# Nanobody edits against a Paenibacillaceae oxidoreductase

The target is a pyridine nucleotide-disulphide oxidoreductase from Paenibacillaceae, possibly just one domain of it.

Target sequence: MRFKDKTIIISGGGNSAVDWANELEPLAHQVYLTYRKDTLSGHEAQVKQLMNSSVKCFLDTSITRLIASADHEKIERVELTNHVTGEVQELYIDEVIINHGYERDRSLLENSKVKLELSEDRFIGSSH

Starting nanobody: EVQLVESGGGLVQAGGSLRLSCVASGITISDDIMAWYRQPPGNERDWVATIQGGKTDYADSVKGRFTVSRDNAKNTLYLQMNSLEPEDTATYYCWDIDNYIWGQGTLVTVSS

The site spans target loop residues Arg36, Asp60, His83, Val84, Thr85 and His100, strand residues including Ser11, Ile63 and Thr64, and helical Arg104, Ser107, Leu108 and Asn111.

Every structure and every effect on binding here is computed, not measured. Numbering is sequential along each chain, not by an antibody scheme. Edits are always to the binder, and each variant is compared with the baseline, the best design so far.

## 1. Tyr100Phe

Q: Is Tyr100Phe a downgrade from the baseline?

A: Yes, a large predicted one. In CDR3, Tyr100 hydrogen-bonds to the target's Ile63 backbone and rests against target Ile63, His100 and Leu108. Phenylalanine keeps the ring but yields no reliable pose, suggesting that the hydroxyl matters.

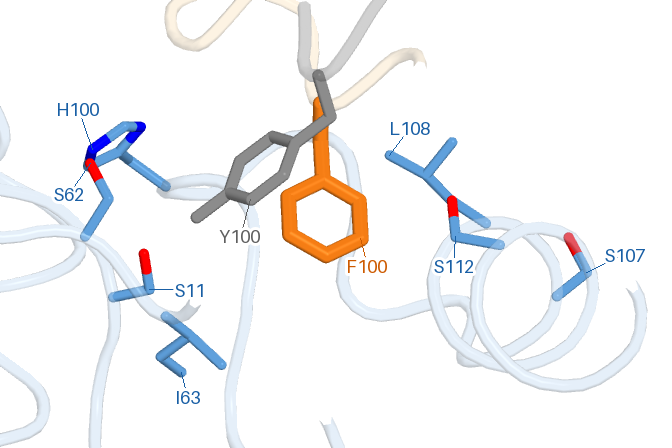
Tyr100Phe near target Ile63, His100 and Leu108, with the old side chain gray, the new one orange and target residues blue. Only one of the repeated predictions is pictured each time, with dashes for its possible hydrogen bonds; the text goes by what most predictions agree on, which may be fewer bonds.

## 2. Thr50Ala and Trp95Phe

Q: Suppose Thr50Ala and Trp95Phe are introduced. What happens to predicted binding?

A: It probably weakens sharply. Thr50 in CDR2 touches target His83 and hydrogen-bonds to its backbone, while Trp95 in CDR3 meets target Thr64. Alanine lacks the hydroxyl and phenylalanine is smaller, but the variant cannot be placed reliably and neither edit is isolated.

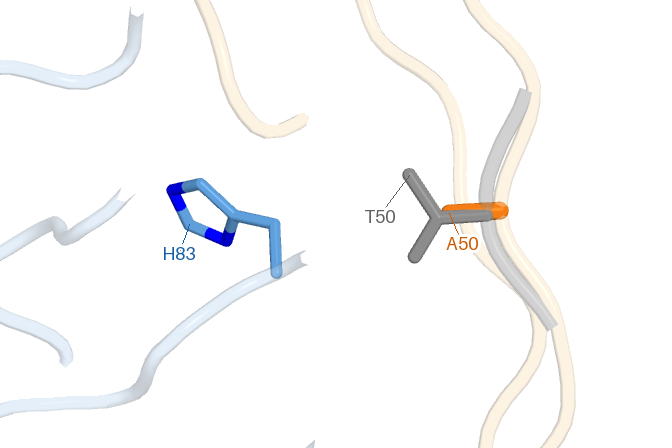
Thr50Ala near target His83, with the variant laid onto the earlier pose.

## 3. Asp57Trp and Asp98Ala

Q: Rank Asp57Trp plus Asp98Ala against the baseline: which is predicted to bind more strongly?

A: The baseline is predicted to, by far. Asp57 in CDR2 touches target Val84, and Asp98 in CDR3 forms a salt bridge with target Arg36. The variant's pose is uncertain; removing that charge is a plausible cause.

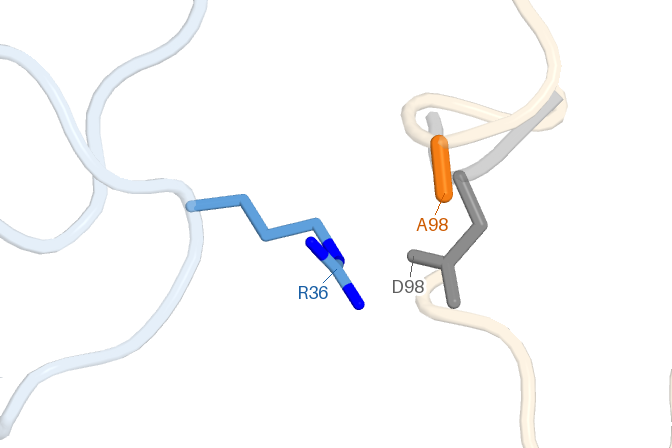
Asp98Ala near target Arg36, with the variant laid onto the earlier pose.

## 4. Gln52Glu

Q: Should Gln52Glu count as a downgrade?

A: No, it is predicted to be a lateral move. Gln52 in CDR2 only grazes target Arg36 and Lys37, and glutamate only grazes target His83. The position seems too peripheral for the charge to matter much.

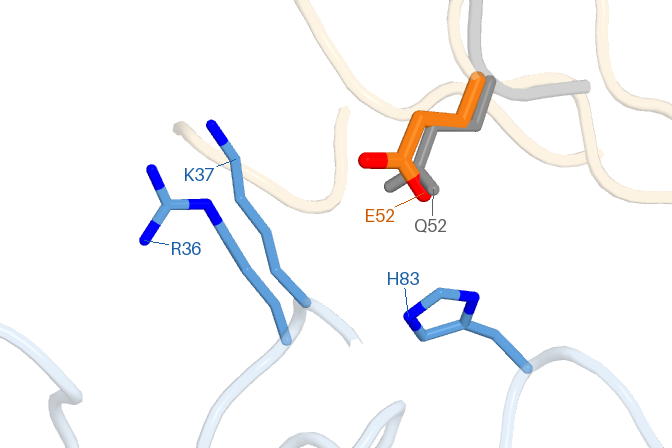
Gln52Glu near target Arg36, Lys37 and His83.

## 5. Gly54Asp and Ile97Val

Q: What would Gly54Asp with Ile97Val do to modelled binding?

A: It would probably weaken. Gly54 in CDR2 has no lasting target contact, whereas Ile97 in CDR3 lies against target Arg36 and His83. No dependable pose emerges, so the contacts cannot say which edit is responsible.

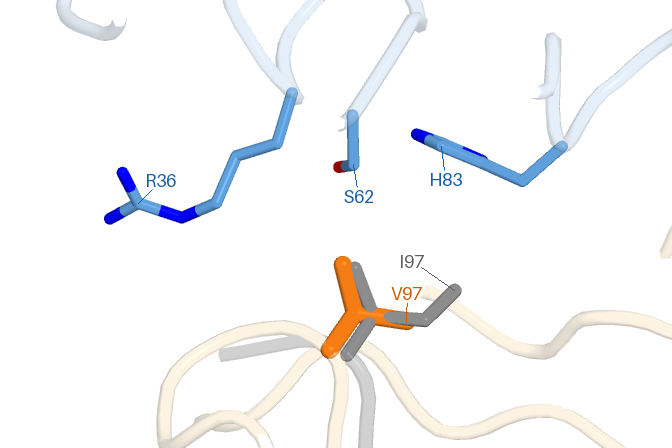
Ile97Val near target Arg36, Ser62 and His83.

## 6. Ile97Leu and Asp98Val

Q: Which is expected to bind more strongly, Ile97Leu plus Asp98Val or the baseline?

A: The baseline appears far stronger in the model. Leucine reshapes a side chain touching target Arg36, and valine cannot form a salt bridge with that arginine. The pose is unresolved, and either change may contribute.

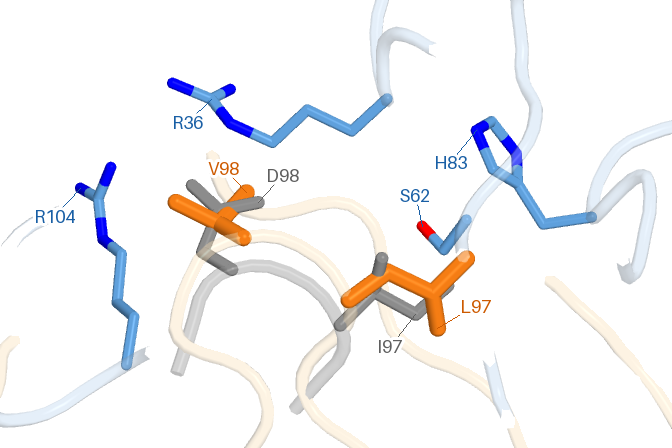
Ile97Leu and Asp98Val near target Arg36, His83 and Arg104.

## 7. Thr50Ser and Tyr100Leu

Q: Is Thr50Ser with Tyr100Leu a step down?

A: Yes, as modelled. Serine keeps a hydroxyl but drops threonine's methyl beside target His83. Leucine gives up both ring and hydroxyl beside target Ile63. Either loss could explain the unsettled pose.

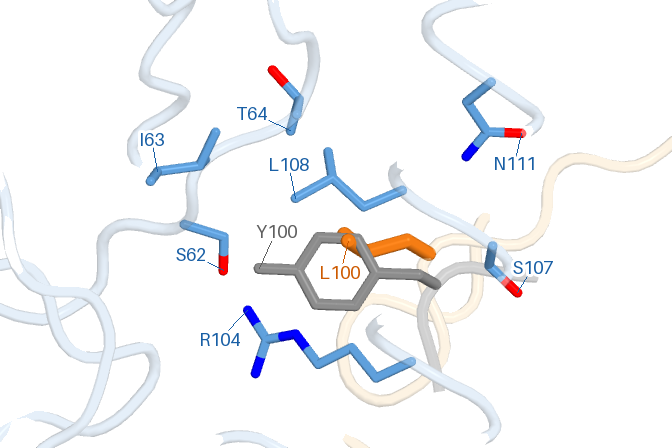
Tyr100Leu near target Ile63, Arg104 and Leu108.

## 8. Asp57Tyr

Q: Suppose Asp57Tyr is introduced. How does computed binding respond?

A: It likely improves. Tyrosine touches target Val84 as aspartate does, and the binder's framework Trp47 gains contact with target His83. An aromatic ring presumably suits the nonpolar valine better than a carboxylate. Tyr57 joins the baseline.

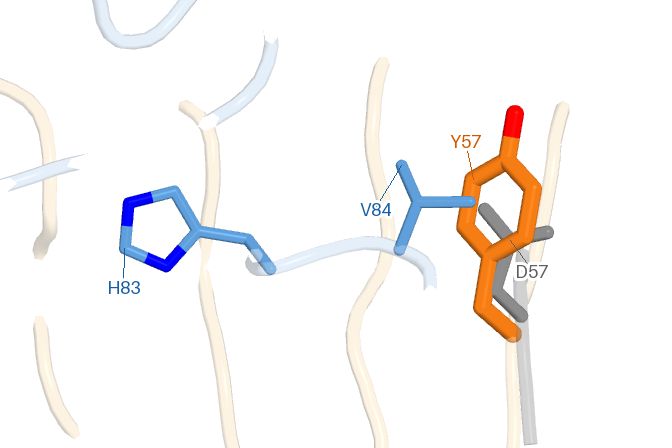
Asp57Tyr near target His83 and Val84.

## 9. Gln52Glu and Trp95His

Q: Rank Gln52Glu plus Trp95His against the baseline: which is predicted to be stronger?

A: The variant appears stronger, and both edits carry forward. The local contacts do not explain this: Glu52 approaches the like-charged target Asp60, and His95 gives up tryptophan's contact with target Thr64. Indirect changes may help, since binder Tyr100 gains a hydrogen bond to target Ser11 and binder Glu44 no longer sits close to target Glu79.

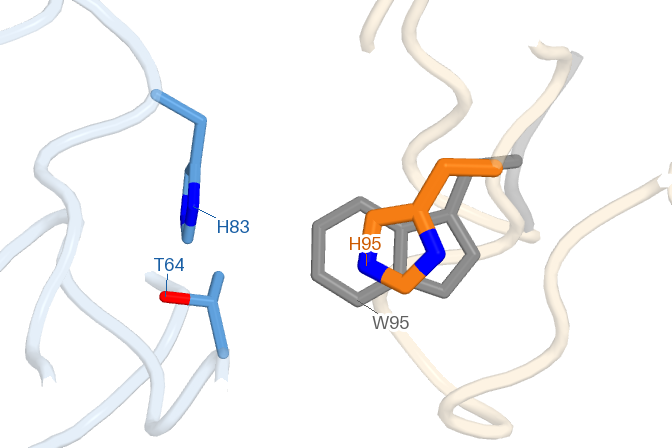
Trp95His near target Thr64 and His83.

## 10. Thr50His

Q: Is Thr50His a downgrade?

A: Yes, a large computed one, with no trustworthy pose. The bulkier ring probably cannot reproduce threonine's fit and hydrogen bond at the target's His83 backbone.

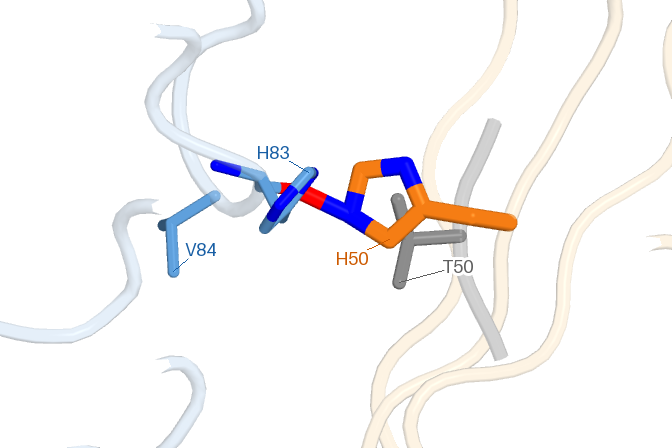
Thr50His near target His83 and Val84.

## 11. Asp98Glu and Asn99Asp

Q: What happens to predicted binding with Asp98Glu and Asn99Asp?

A: It probably weakens. Glu98 keeps the salt bridge to target Arg36, and in CDR3 Asp99 replaces asparagine's hydrogen bond to target Arg104 with a salt bridge. However, binder Ile97 loses contact with Arg36. The loop's fit may matter more than extra charge pairing.

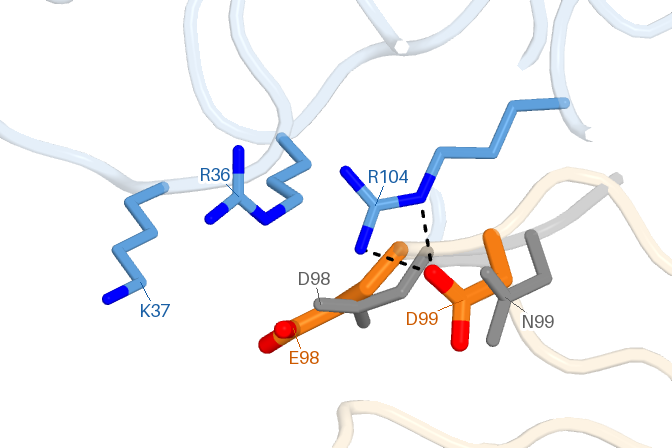
Asp98Glu and Asn99Asp near target Arg36 and Arg104.

## 12. Asp98Ser

Q: Which is predicted to bind more strongly, Asp98Ser or the baseline?

A: The baseline, by a wide computed margin. Serine still touches target Arg36 but loses the salt bridge, and a new contact between binder Tyr100 and target Ser62 does not compensate. This lone edit points to the importance of the negative charge.

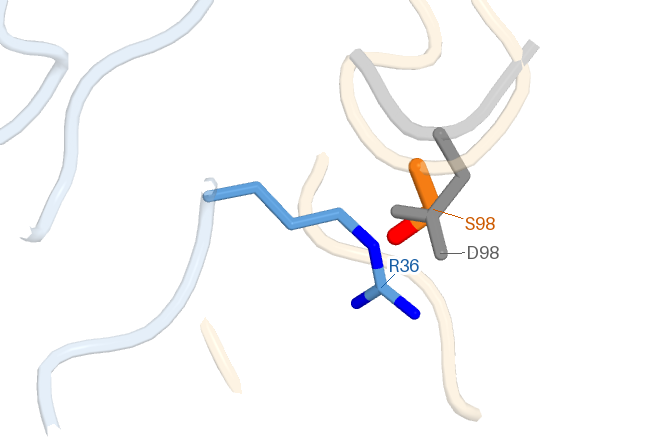
Asp98Ser near target Arg36.

## 13. Thr50Tyr

Q: Should Thr50Tyr be considered a downgrade?

A: Yes, a steep predicted one, and the pose is undetermined. Tyrosine has a hydroxyl, but probably holds it too far out to replace threonine's bond to the target's His83 backbone.

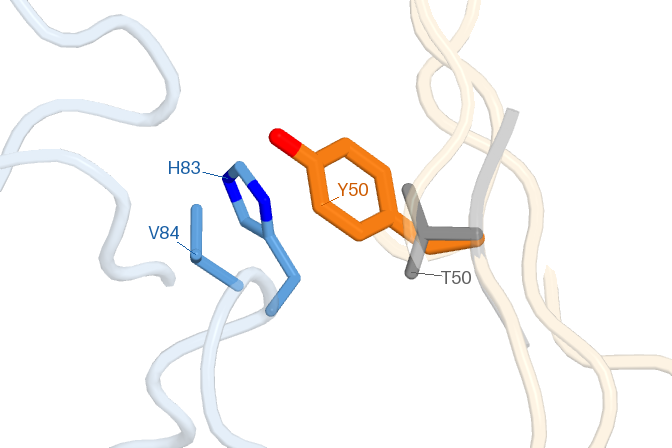
Thr50Tyr near target His83 and Val84.

## 14. Ile33Val

Q: Suppose Ile33Val is introduced. What follows for modelled binding?

A: It probably weakens greatly. Ile33 in CDR1 leans against target Arg36. Valine is just one carbon smaller, yet no convincing pose results, hinting that isoleucine's full reach is needed.

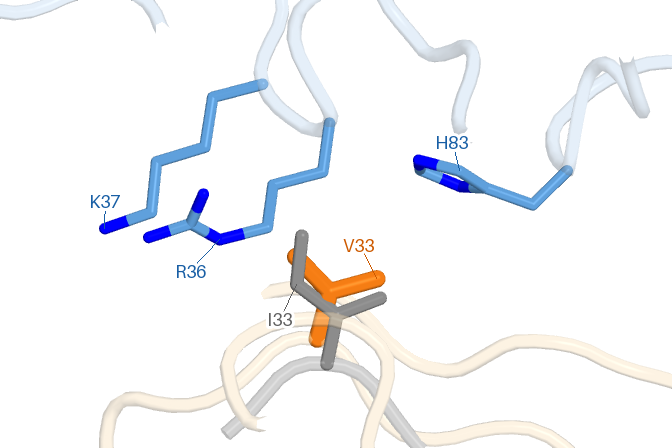
Ile33Val near target Arg36, Lys37 and His83.

## 15. Tyr57Trp

Q: Rank Tyr57Trp against the baseline: which is expected to be stronger?

A: Neither; they look equivalent in the model. Both rings meet target Val84, so either aromatic seems to serve. Binder Glu52 no longer lies close to target Asp60, without evident benefit. Tyr57 stays.

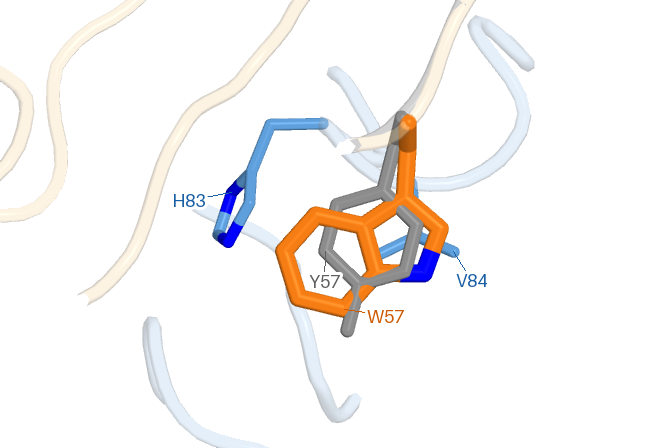
Tyr57Trp near target His83 and Val84.

## 16. Ile97Ser

Q: Is Ile97Ser a step down?

A: Yes, by prediction. Isoleucine nestles against target Arg36 and His83, whereas serine only brushes Arg36 and target Ser62. A small polar side chain apparently leaves this space underfilled.

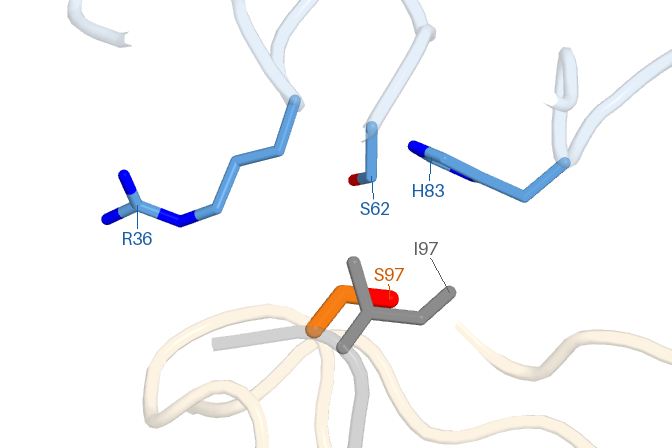
Ile97Ser near target Arg36, Ser62 and His83.

## 17. Ile97Gly and Asn99His

Q: What would Ile97Gly with Asn99His do to computed binding?

A: It would probably weaken sharply. Glycine scarcely reaches target Arg36 and Ser62, and histidine touches target Arg104 without asparagine's hydrogen bond. Both losses may count.

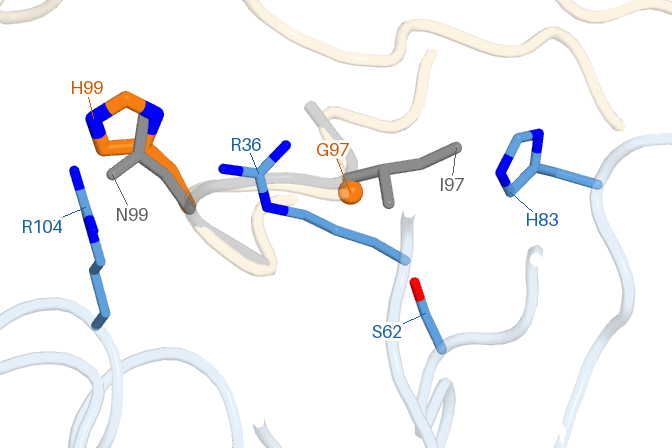
Ile97Gly and Asn99His near target Arg36, Ser62, His83 and Arg104.

## 18. Ile33Glu and Tyr100Ala

Q: Which is predicted to bind more strongly, Ile33Glu plus Tyr100Ala or the baseline?

A: The baseline appears much stronger, as modelled. Glutamate could in principle pair with target Arg36, but it replaces a nonpolar contact. Alanine removes the hydroxyl bonded to target Ser11 and the ring against target Ile63, His100 and Leu108. The variant has no clear pose, and the effects cannot be separated.

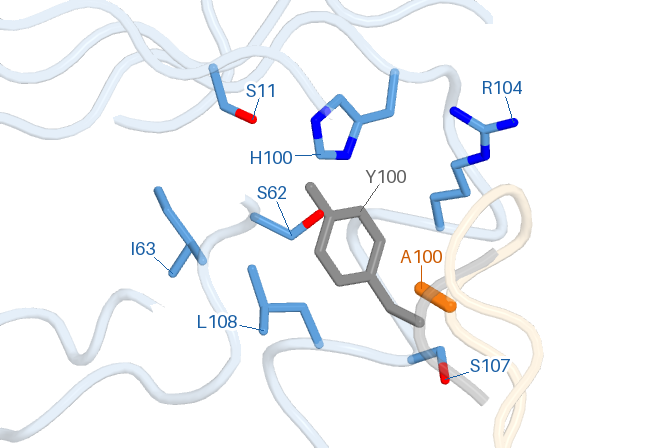
Tyr100Ala near target Ser11, Ile63, His100 and Leu108.

## 19. Ile97Val and Ile101Gln

Q: Is Ile97Val with Ile101Gln a downgrade?

A: No, it is a predicted upgrade, and both edits are kept. Val97 still meets target Arg36, though no longer His83. In CDR3, Gln101 hydrogen-bonds to target Ser107, which isoleucine only skims, and binder Tyr100 gains contact with target Arg104. The amide plausibly suits the serine, but neither edit is tested alone.

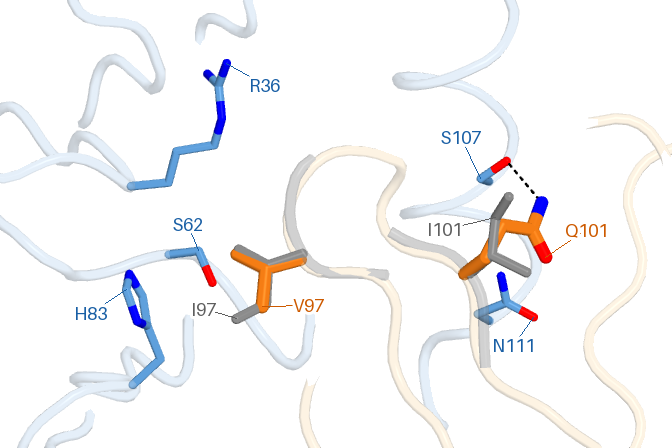
Ile97Val and Ile101Gln near target Arg36, His83 and Ser107.

## The resulting design

Variant 19 is the best overall, carrying Gln52Glu, Asp57Tyr, Trp95His, Ile97Val and Ile101Gln. It is predicted to bind far better than the start, with moderate confidence in the modelled interface.

Final sequence: EVQLVESGGGLVQAGGSLRLSCVASGITISDDIMAWYRQPPGNERDWVATIEGGKTYYADSVKGRFTVSRDNAKNTLYLQMNSLEPEDTATYYCHDVDNYQWGQGTLVTVSS

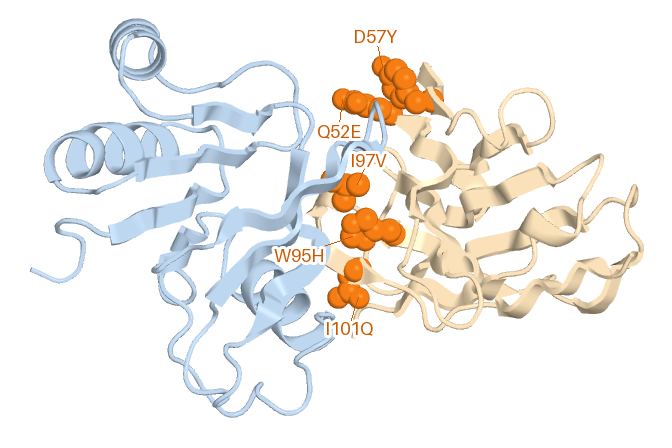
The whole final complex, with the target pale blue, the binder pale orange and side chains that differ from the start as orange spheres.

## What this target wants from a binder

Around target Arg36, the predictions favor aspartate at binder position 98, flanked by isoleucine at 33 and isoleucine or valine at 97. Along the target's His83 to Gly86 stretch, they favor threonine at binder position 50 and an aromatic ring at 57, with framework Trp47 adding contact.

At binder position 100, they favor tyrosine, whose ring and hydroxyl serve the region around target Ser11, His100 and Leu108. The best design also offers amides to the target helix, Asn99 to Arg104 and Gln101 to Ser107, though that evidence comes from paired edits.

The predictions argue against neutralizing binder Asp98, enlarging Thr50, trimming Ile33, removing the Tyr100 hydroxyl or shrinking position 97 to serine. Charge alone is a poor guide: the variant with an added salt bridge fares worse, while the best design has binder Glu44 and Glu52 close to target Glu79 and Asp60, respectively.